# Edits to an antibody Fv against a halobacterial UPF0146 protein

The starting design is an antibody Fv modelled against UPF0146 protein SAMN04488065_1324, from Halobacteria. All structures and outcomes here are computed predictions, plausible but untested by experiment.

Target: MTAPRTDLADRLAAYDRLLEVGVGHRPEVAAALADAGATVTAIDVVDATVPDGVEFVRDDVVARRDAIEGGASPPEHYRVDAVYGLNLPAELQRPVLDVARAVGADFLFTTLGFEEPVVPVERESVGRETLYVARSR

Starting design: VH: QVQLVQSGAEVKKPGASVKVSCKAFGYISIYDFIHWVRQAPGQGLEWVGWIKAGDGKTNYAQKFQGRVTMTRDTSISTAYMELSRLRSDDTAVYYCARVSRYYGGMDIWGQGTMVTVSS VL: DIQMTQSPSSVSASVGDRVTIACRASESVDFYYNWYQQRPGKAPQLLIYAADDLHSGVPSRFSGSGSGTDFTLTINSLQPEDFATYYCQQSYNGSITFGGGTKLEIK

Predicted complex (target, then binder):
Amino acid sequence: MTAPRTDLADRLAAYDRLLEVGVGHRPEVAAALADAGATVTAIDVVDATVPDGVEFVRDDVVARRDAIEGGASPPEHYRVDAVYGLNLPAELQRPVLDVARAVGADFLFTTLGFEEPVVPVERESVGRETLYVARSR
Amino acid sequence: QVQLVQSGAEVKKPGASVKVSCKAFGYISIYDFIHWVRQAPGQGLEWVGWIKAGDGKTNYAQKFQGRVTMTRDTSISTAYMELSRLRSDDTAVYYCARVSRYYGGMDIWGQGTMVTVSS
Amino acid sequence: DIQMTQSPSSVSASVGDRVTIACRASESVDFYYNWYQQRPGKAPQLLIYAADDLHSGVPSRFSGSGSGTDFTLTINSLQPEDFATYYCQQSYNGSITFGGGTKLEIK
């Protein structure tokens, strides 16, 4: 793994409480956010090692979205200012957007590039990356 | 780790179709993509399209729209590319390649399938 | 489609030399570009992804730099196994294109 991209972490540090969906093998952005004083929880459907200062919860965001739509209260780690995903699969864009809206959070994500967004977003250039943003307000 | 093995060489006449297979050995995530890239003799690489392993969604290069169909059979971990209405300038080696959601590059390649189109 | 212009089309060099290969995109591709090596008769192999990240097993004498529209691949201290053809490739905004290739030949 290479070093995290500092511009993206700086952009996300505008938020105090964040949830990362699909942390996978790229925990470096979450680590930089925690080092900057943000509260960061990372989730994935598979276990992942996360840096000190980052909380990991094994969770399926699609199942979580379905439970919330069915009337369940969001868990505490979903009560955040922003939900973000790095190289987020297109299939997860709508479920994550739905969860973010349900909790009043902004939704921010990057893709592999060749996979276009399938949800309404604004596009921001953040250093050398494209960040897609769906604001709660 | 992951290995992609392609079907053997094909010789076709103009106007025919060819279907190339790409079998995966090892783990392919439902979020991974199989890309198809061709290379005419002595020429560079040309992207043909991709298929997503899990749901079969496809995206084709505009040049091939209407002539290419990509499919997969998840039960045997195999992707297919079919190219119709073949022309002599379709003569190329056709590669399949995996892209994972972690890297974004084509990190695993098949060995290539030579397709020769001649009258 | 985003056009990728790669230069030079060929280069002759000696073992131990430093070589730089350039790629220019017709519009910004941010970090969404990769480099591949292709030895004669073989499939391409990923060298560098996401602009400057070395793929597993790639020697540190390879490096990528640049962003937006202008990118370079640098090979420091060429080795005999480095004589191959190199391709840049962009994957920005739903499209994928390759550069025309640079053949690196032994002098």

Residues are numbered sequentially along each chain, not by an antibody scheme. The Fv sits over the target loop running from T111 to E116. Heavy-chain F33, H35, W50 and V99 and light-chain S91 and I96 surround target F114, while the CDR-L3 backbone hydrogen-bonds to the loop's backbone. The heavy chain also reaches target G24, H25, P89 and E91, and the light chain meets target R128 to T130. Each trial makes one edit to the reference, the best design so far, and is compared with it.

1. Light-chain S91Q, in CDR-L3, is predicted to bind better. Serine rests against target F114 and shares a backbone hydrogen bond with it. Glutamine keeps both contacts and adds a hydrogen bond to the backbone of target L112, so its longer polar side chain probably helps by reaching a partner that serine cannot. Elsewhere, heavy-chain R101 gains a bond to the backbone of target G22, while light-chain Y32 loses one to target T111. This variant becomes the reference.

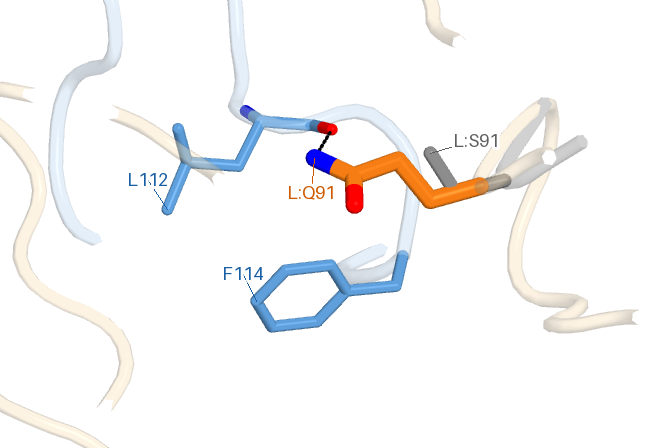
Light-chain S91Q beside target L112 and F114, with the old side chain in gray, the new one in orange and target residues in blue. Dashes in these pictures mark polar contacts in a single prediction; a bond that most other predictions lack is treated as absent in the text.

2. With light-chain Y33W, in CDR-L1, predicted binding is about the same. Tyrosine only grazes target R128, and tryptophan finds no lasting contact. The larger ring appears to have nothing to cover here, and the reference keeps tyrosine.

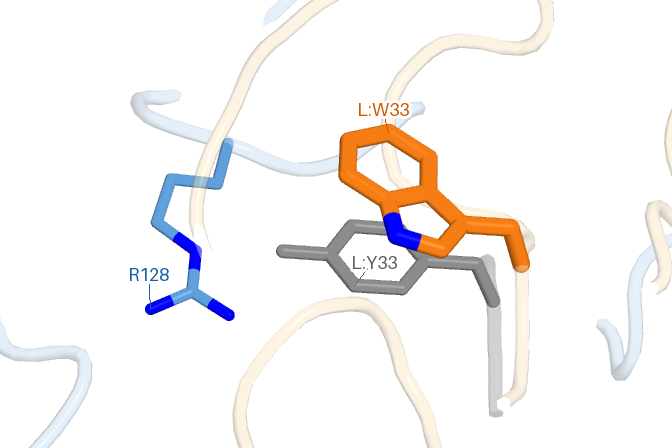
Light-chain Y33W with target R128.

3. Light-chain D30E, also in CDR-L1, makes little difference to predicted binding. Aspartate hydrogen-bonds to target T130. Glutamate does too, adds a bond to that residue's backbone and lies against target R128 and E129. The cost of ordering a more flexible side chain may offset these extra contacts. The edit is not kept.

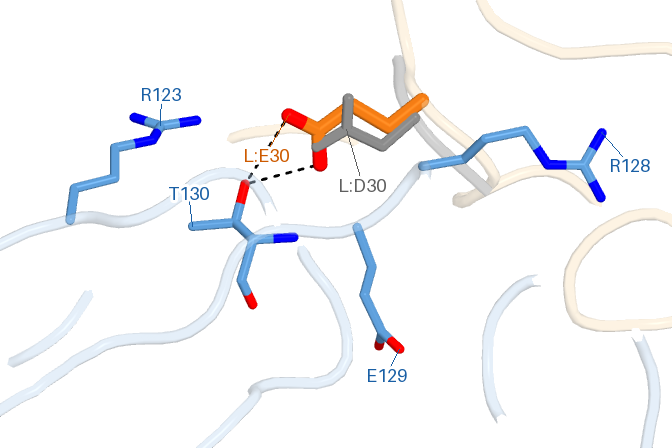
Light-chain D30E with target R123, R128, E129 and T130.

4. Heavy-chain G104W, in CDR-H3, gives a design predicted to bind better. Glycine has only glancing contact with target L112 and F114, whereas tryptophan presses against target N87 and L112. Its broad ring plausibly fills unused space and buries more of the leucine. Nearby, heavy-chain R101 now meets target L112 and heavy-chain Y102 meets target R26, although light-chain D30 loses its bond to target T130. The edit joins the reference.

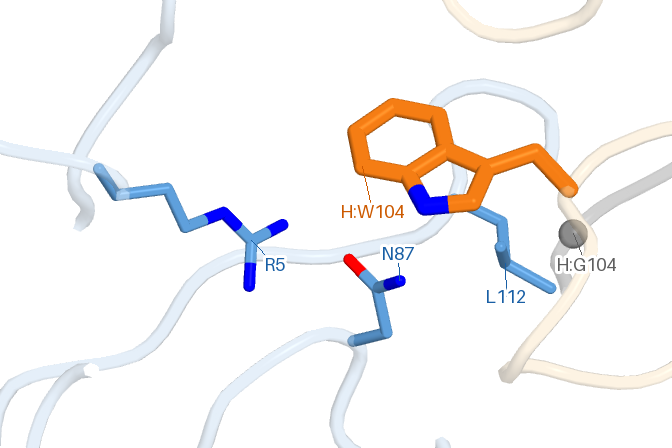
Heavy-chain G104W with target R5, N87 and L112.

5. Next door, heavy-chain Y103I leaves predicted binding essentially unchanged. Tyrosine has no stable contact with the target, and isoleucine merely brushes target R26. Heavy-chain R101 trades its packing against target G22 and L112 for a hydrogen bond to the backbone of target N87. Neither side chain at position 103 seems to contribute much, and the reference stands.

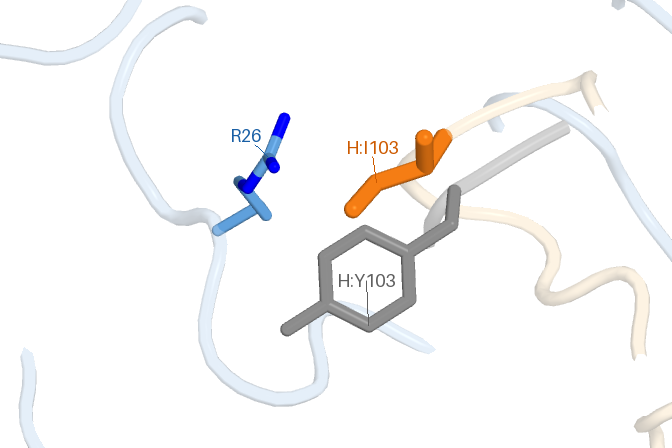
Heavy-chain Y103I with target R26.

6. Heavy-chain F33A, in CDR-H1, is predicted to bind about as well as the reference. Phenylalanine spans target L112, F114 and E115, while alanine reaches only F114. Losing so much side chain might be expected to hurt, and the contacts do not explain why it does not. Phenylalanine stays.

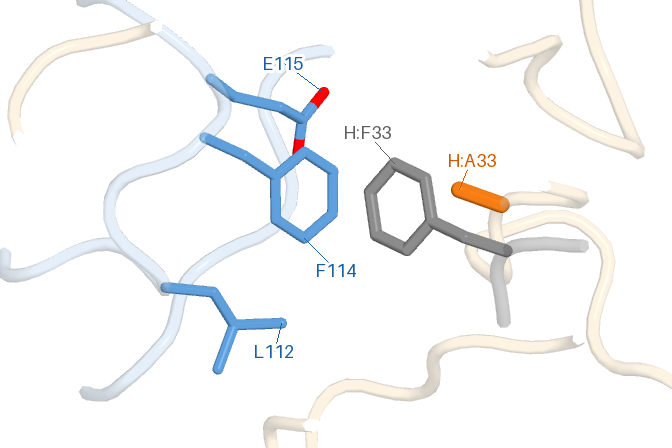
Heavy-chain F33A with target L112, F114 and E115.

7. After light-chain N93K, in CDR-L3, predicted binding holds level. Both residues hydrogen-bond to target G113 backbone to backbone, which probably explains the tolerance for a different side chain. Lysine also brings a positive charge near target R123, with no evident net penalty. The reference retains asparagine.

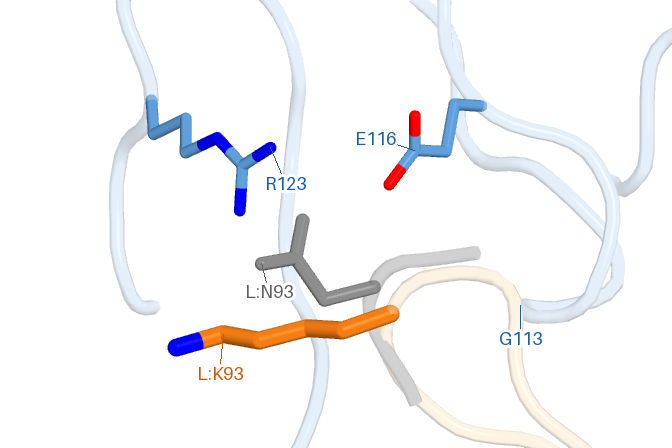
Light-chain N93K with target G113, E116 and R123.

8. The neighbouring edit, light-chain G94S, is predicted to bind neither better nor worse. Glycine shares a backbone hydrogen bond with target G113, whereas serine only skims target G113, F114 and E116. Light-chain N93 also loses its bond to G113. A backbone bond gained between light-chain F31 and target R128 may compensate. The edit is set aside.

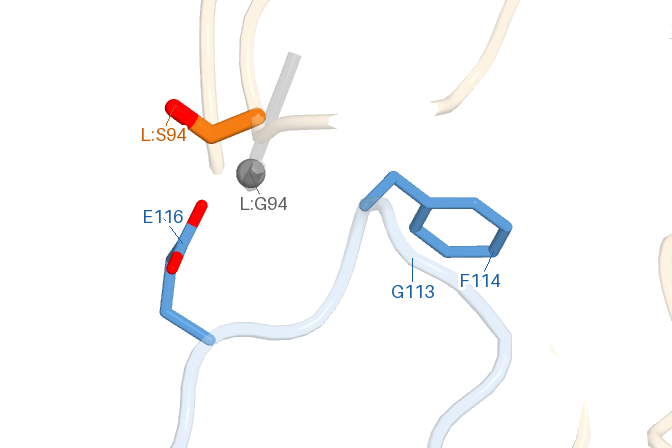
Light-chain G94S with target G113, F114 and E116.

9. Light-chain Y32F, in CDR-L1, has no clear effect on predicted binding. Without the hydroxyl, the residue loses a hydrogen bond to the backbone of target T130 and its contact with target E129, but the ring still covers target L112 and G113. The hydroxyl therefore seems dispensable. The reference is unchanged.

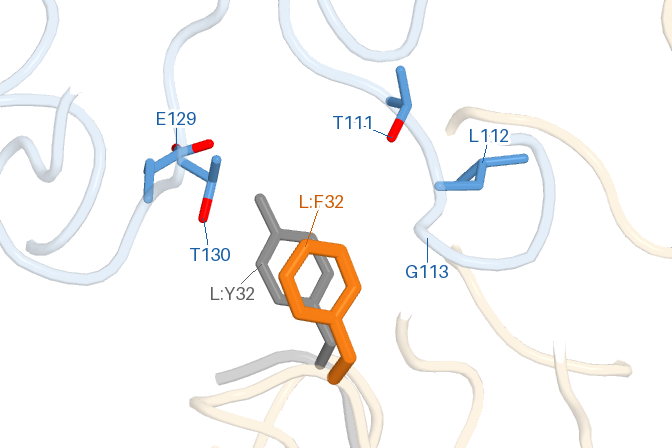
Light-chain Y32F with target T111, L112, G113, E129 and T130.

10. With light-chain F31A, in the same loop, the design is predicted to bind better. In the reference, phenylalanine leans on target R128 without hydrogen-bonding to it. Alanine keeps the contact and forms a backbone-to-backbone bond with R128, while heavy-chain R101 loses touch with target L112. A smaller side chain may let the two backbones settle together more easily. The edit is carried forward.

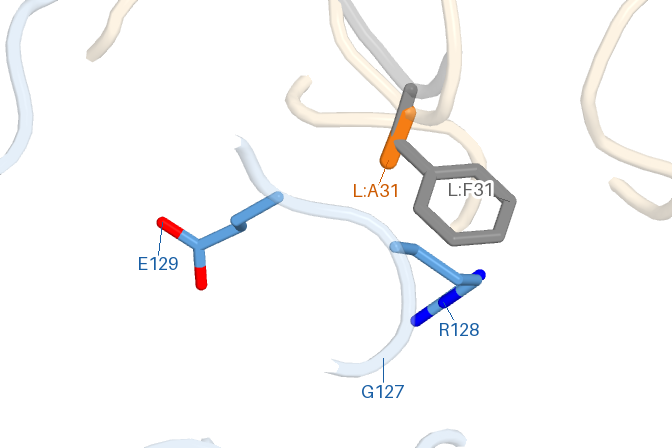
Light-chain F31A with target G127, R128 and E129.

11. Back in CDR-L3, light-chain G94A is predicted to bind far worse. Glycine bonds to the backbone of target G113, but the alanine variant cannot be placed reliably on the target, so its contacts are unknown. Glycine can adopt backbone shapes that strain other residues, yet serine is tolerated in trial 8, on an earlier reference. Neither bulk nor a strict need for glycine explains both results. Glycine stays.

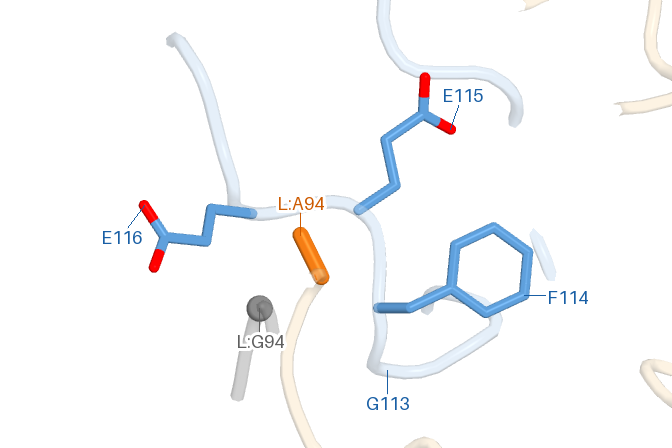
Light-chain G94A, laid onto the reference's pose, with target G113, F114, E115 and E116.

12. Light-chain D53E, in CDR-L2, leaves predicted binding much as it is. A faint contact with target T2 gives way to an equally faint one with target P4. Lengthening an acid at this edge of the interface seems to offer little, and the edit is dropped.

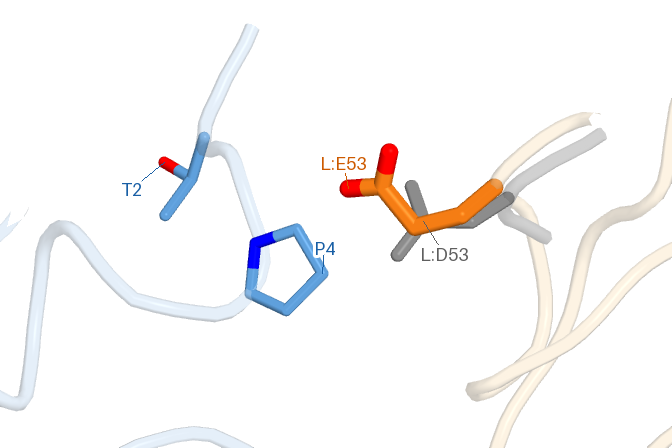
Light-chain D53E with target T2 and P4.

13. Heavy-chain K52I, in CDR-H2, yields a variant predicted to bind much worse. Lysine lies against target E91 and forms salt bridges with both E91 and E115, while isoleucine hardly reaches either. Removing the positive charge between two acids is the likely cause. CDR-H3 suffers too, as heavy-chain R101 and Y102 lose hydrogen bonds to target L86 and R26, respectively. The reference keeps lysine.

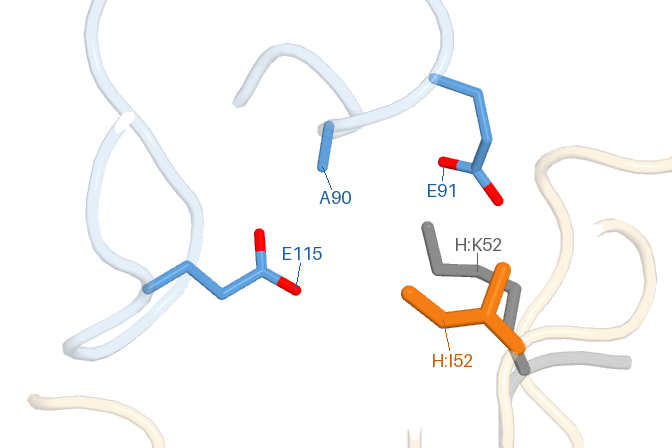
Heavy-chain K52I with target A90, E91 and E115.

14. Heavy-chain F33M, in CDR-H1, is predicted to bind far worse. Phenylalanine contacts target L112, F114 and E115, and with methionine no trustworthy arrangement of the complex emerges. Loss of the ring alone is an unlikely cause, since alanine is tolerated in trial 6, albeit on an earlier reference. Methionine's long, flexible chain may fit poorly, but there are no contacts to confirm this. The edit is discarded.

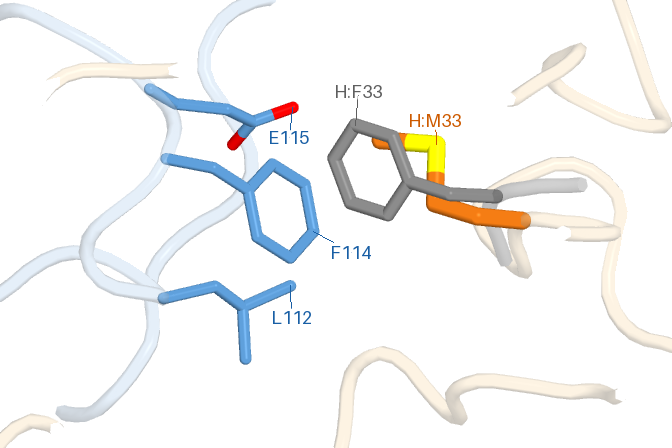
Heavy-chain F33M with target L112, F114 and E115.

15. With heavy-chain D55A, in CDR-H2, the Fv is predicted to bind better. Aspartate holds a negative charge close to target E91, whereas alanine is neutral and makes only slight contact with it. The gain probably comes from relieving repulsion at a glutamate that also pairs with heavy-chain K52. The edit is kept.

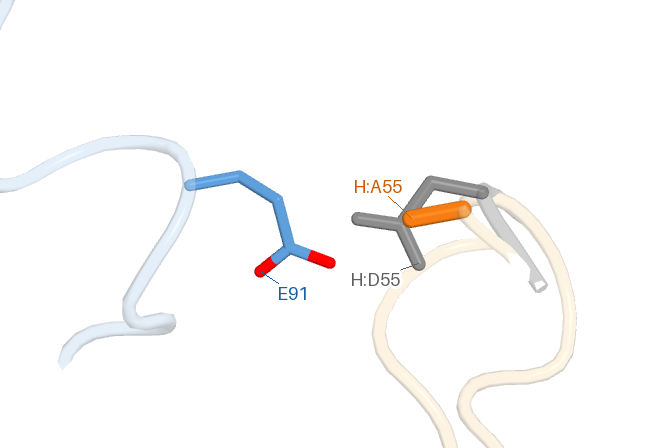
Heavy-chain D55A with target E91.

The best design of the series combines heavy-chain D55A/G104W with light-chain F31A/S91Q, and it is predicted to bind far better than the start, with a confidently modelled interface.

Final design: VH: QVQLVQSGAEVKKPGASVKVSCKAFGYISIYDFIHWVRQAPGQGLEWVGWIKAGAGKTNYAQKFQGRVTMTRDTSISTAYMELSRLRSDDTAVYYCARVSRYYWGMDIWGQGTMVTVSS VL: DIQMTQSPSSVSASVGDRVTIACRASESVDAYYNWYQQRPGKAPQLLIYAADDLHSGVPSRFSGSGSGTDFTLTINSLQPEDFATYYCQQQYNGSITFGGGTKLEIK

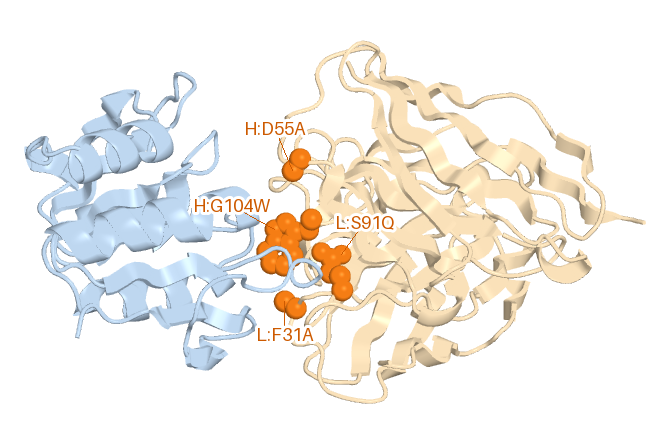
The final complex, with the target in pale blue, the binder in pale orange and the side chains that differ from the start as orange spheres.

Against this target, the predictions favor a largely hydrophobic enclosure for target F114, built from heavy-chain F33, H35, W50 and V99 and light-chain I96. They favor aromatic rings beside target L112, from heavy-chain W104 and from tyrosine or phenylalanine at light-chain 32. They also favor hydrogen bonds to the target's backbone: glutamine at light-chain 91 reaches target L112, the backbone at light-chain 93 and 94 meets target G113, and a small residue at light-chain 31 pairs with target R128. Near target E91 and E115, they prefer a positive side chain at heavy-chain 52 and a small neutral one at heavy-chain 55.

The predictions argue against removing that positive charge, placing an acid beside target E91, or using methionine at heavy-chain 33 or alanine at light-chain 94, even though each of those two positions tolerates another substitution. Larger side chains at light-chain 30, 33 and 53 bring no predicted gain, even where they add contacts.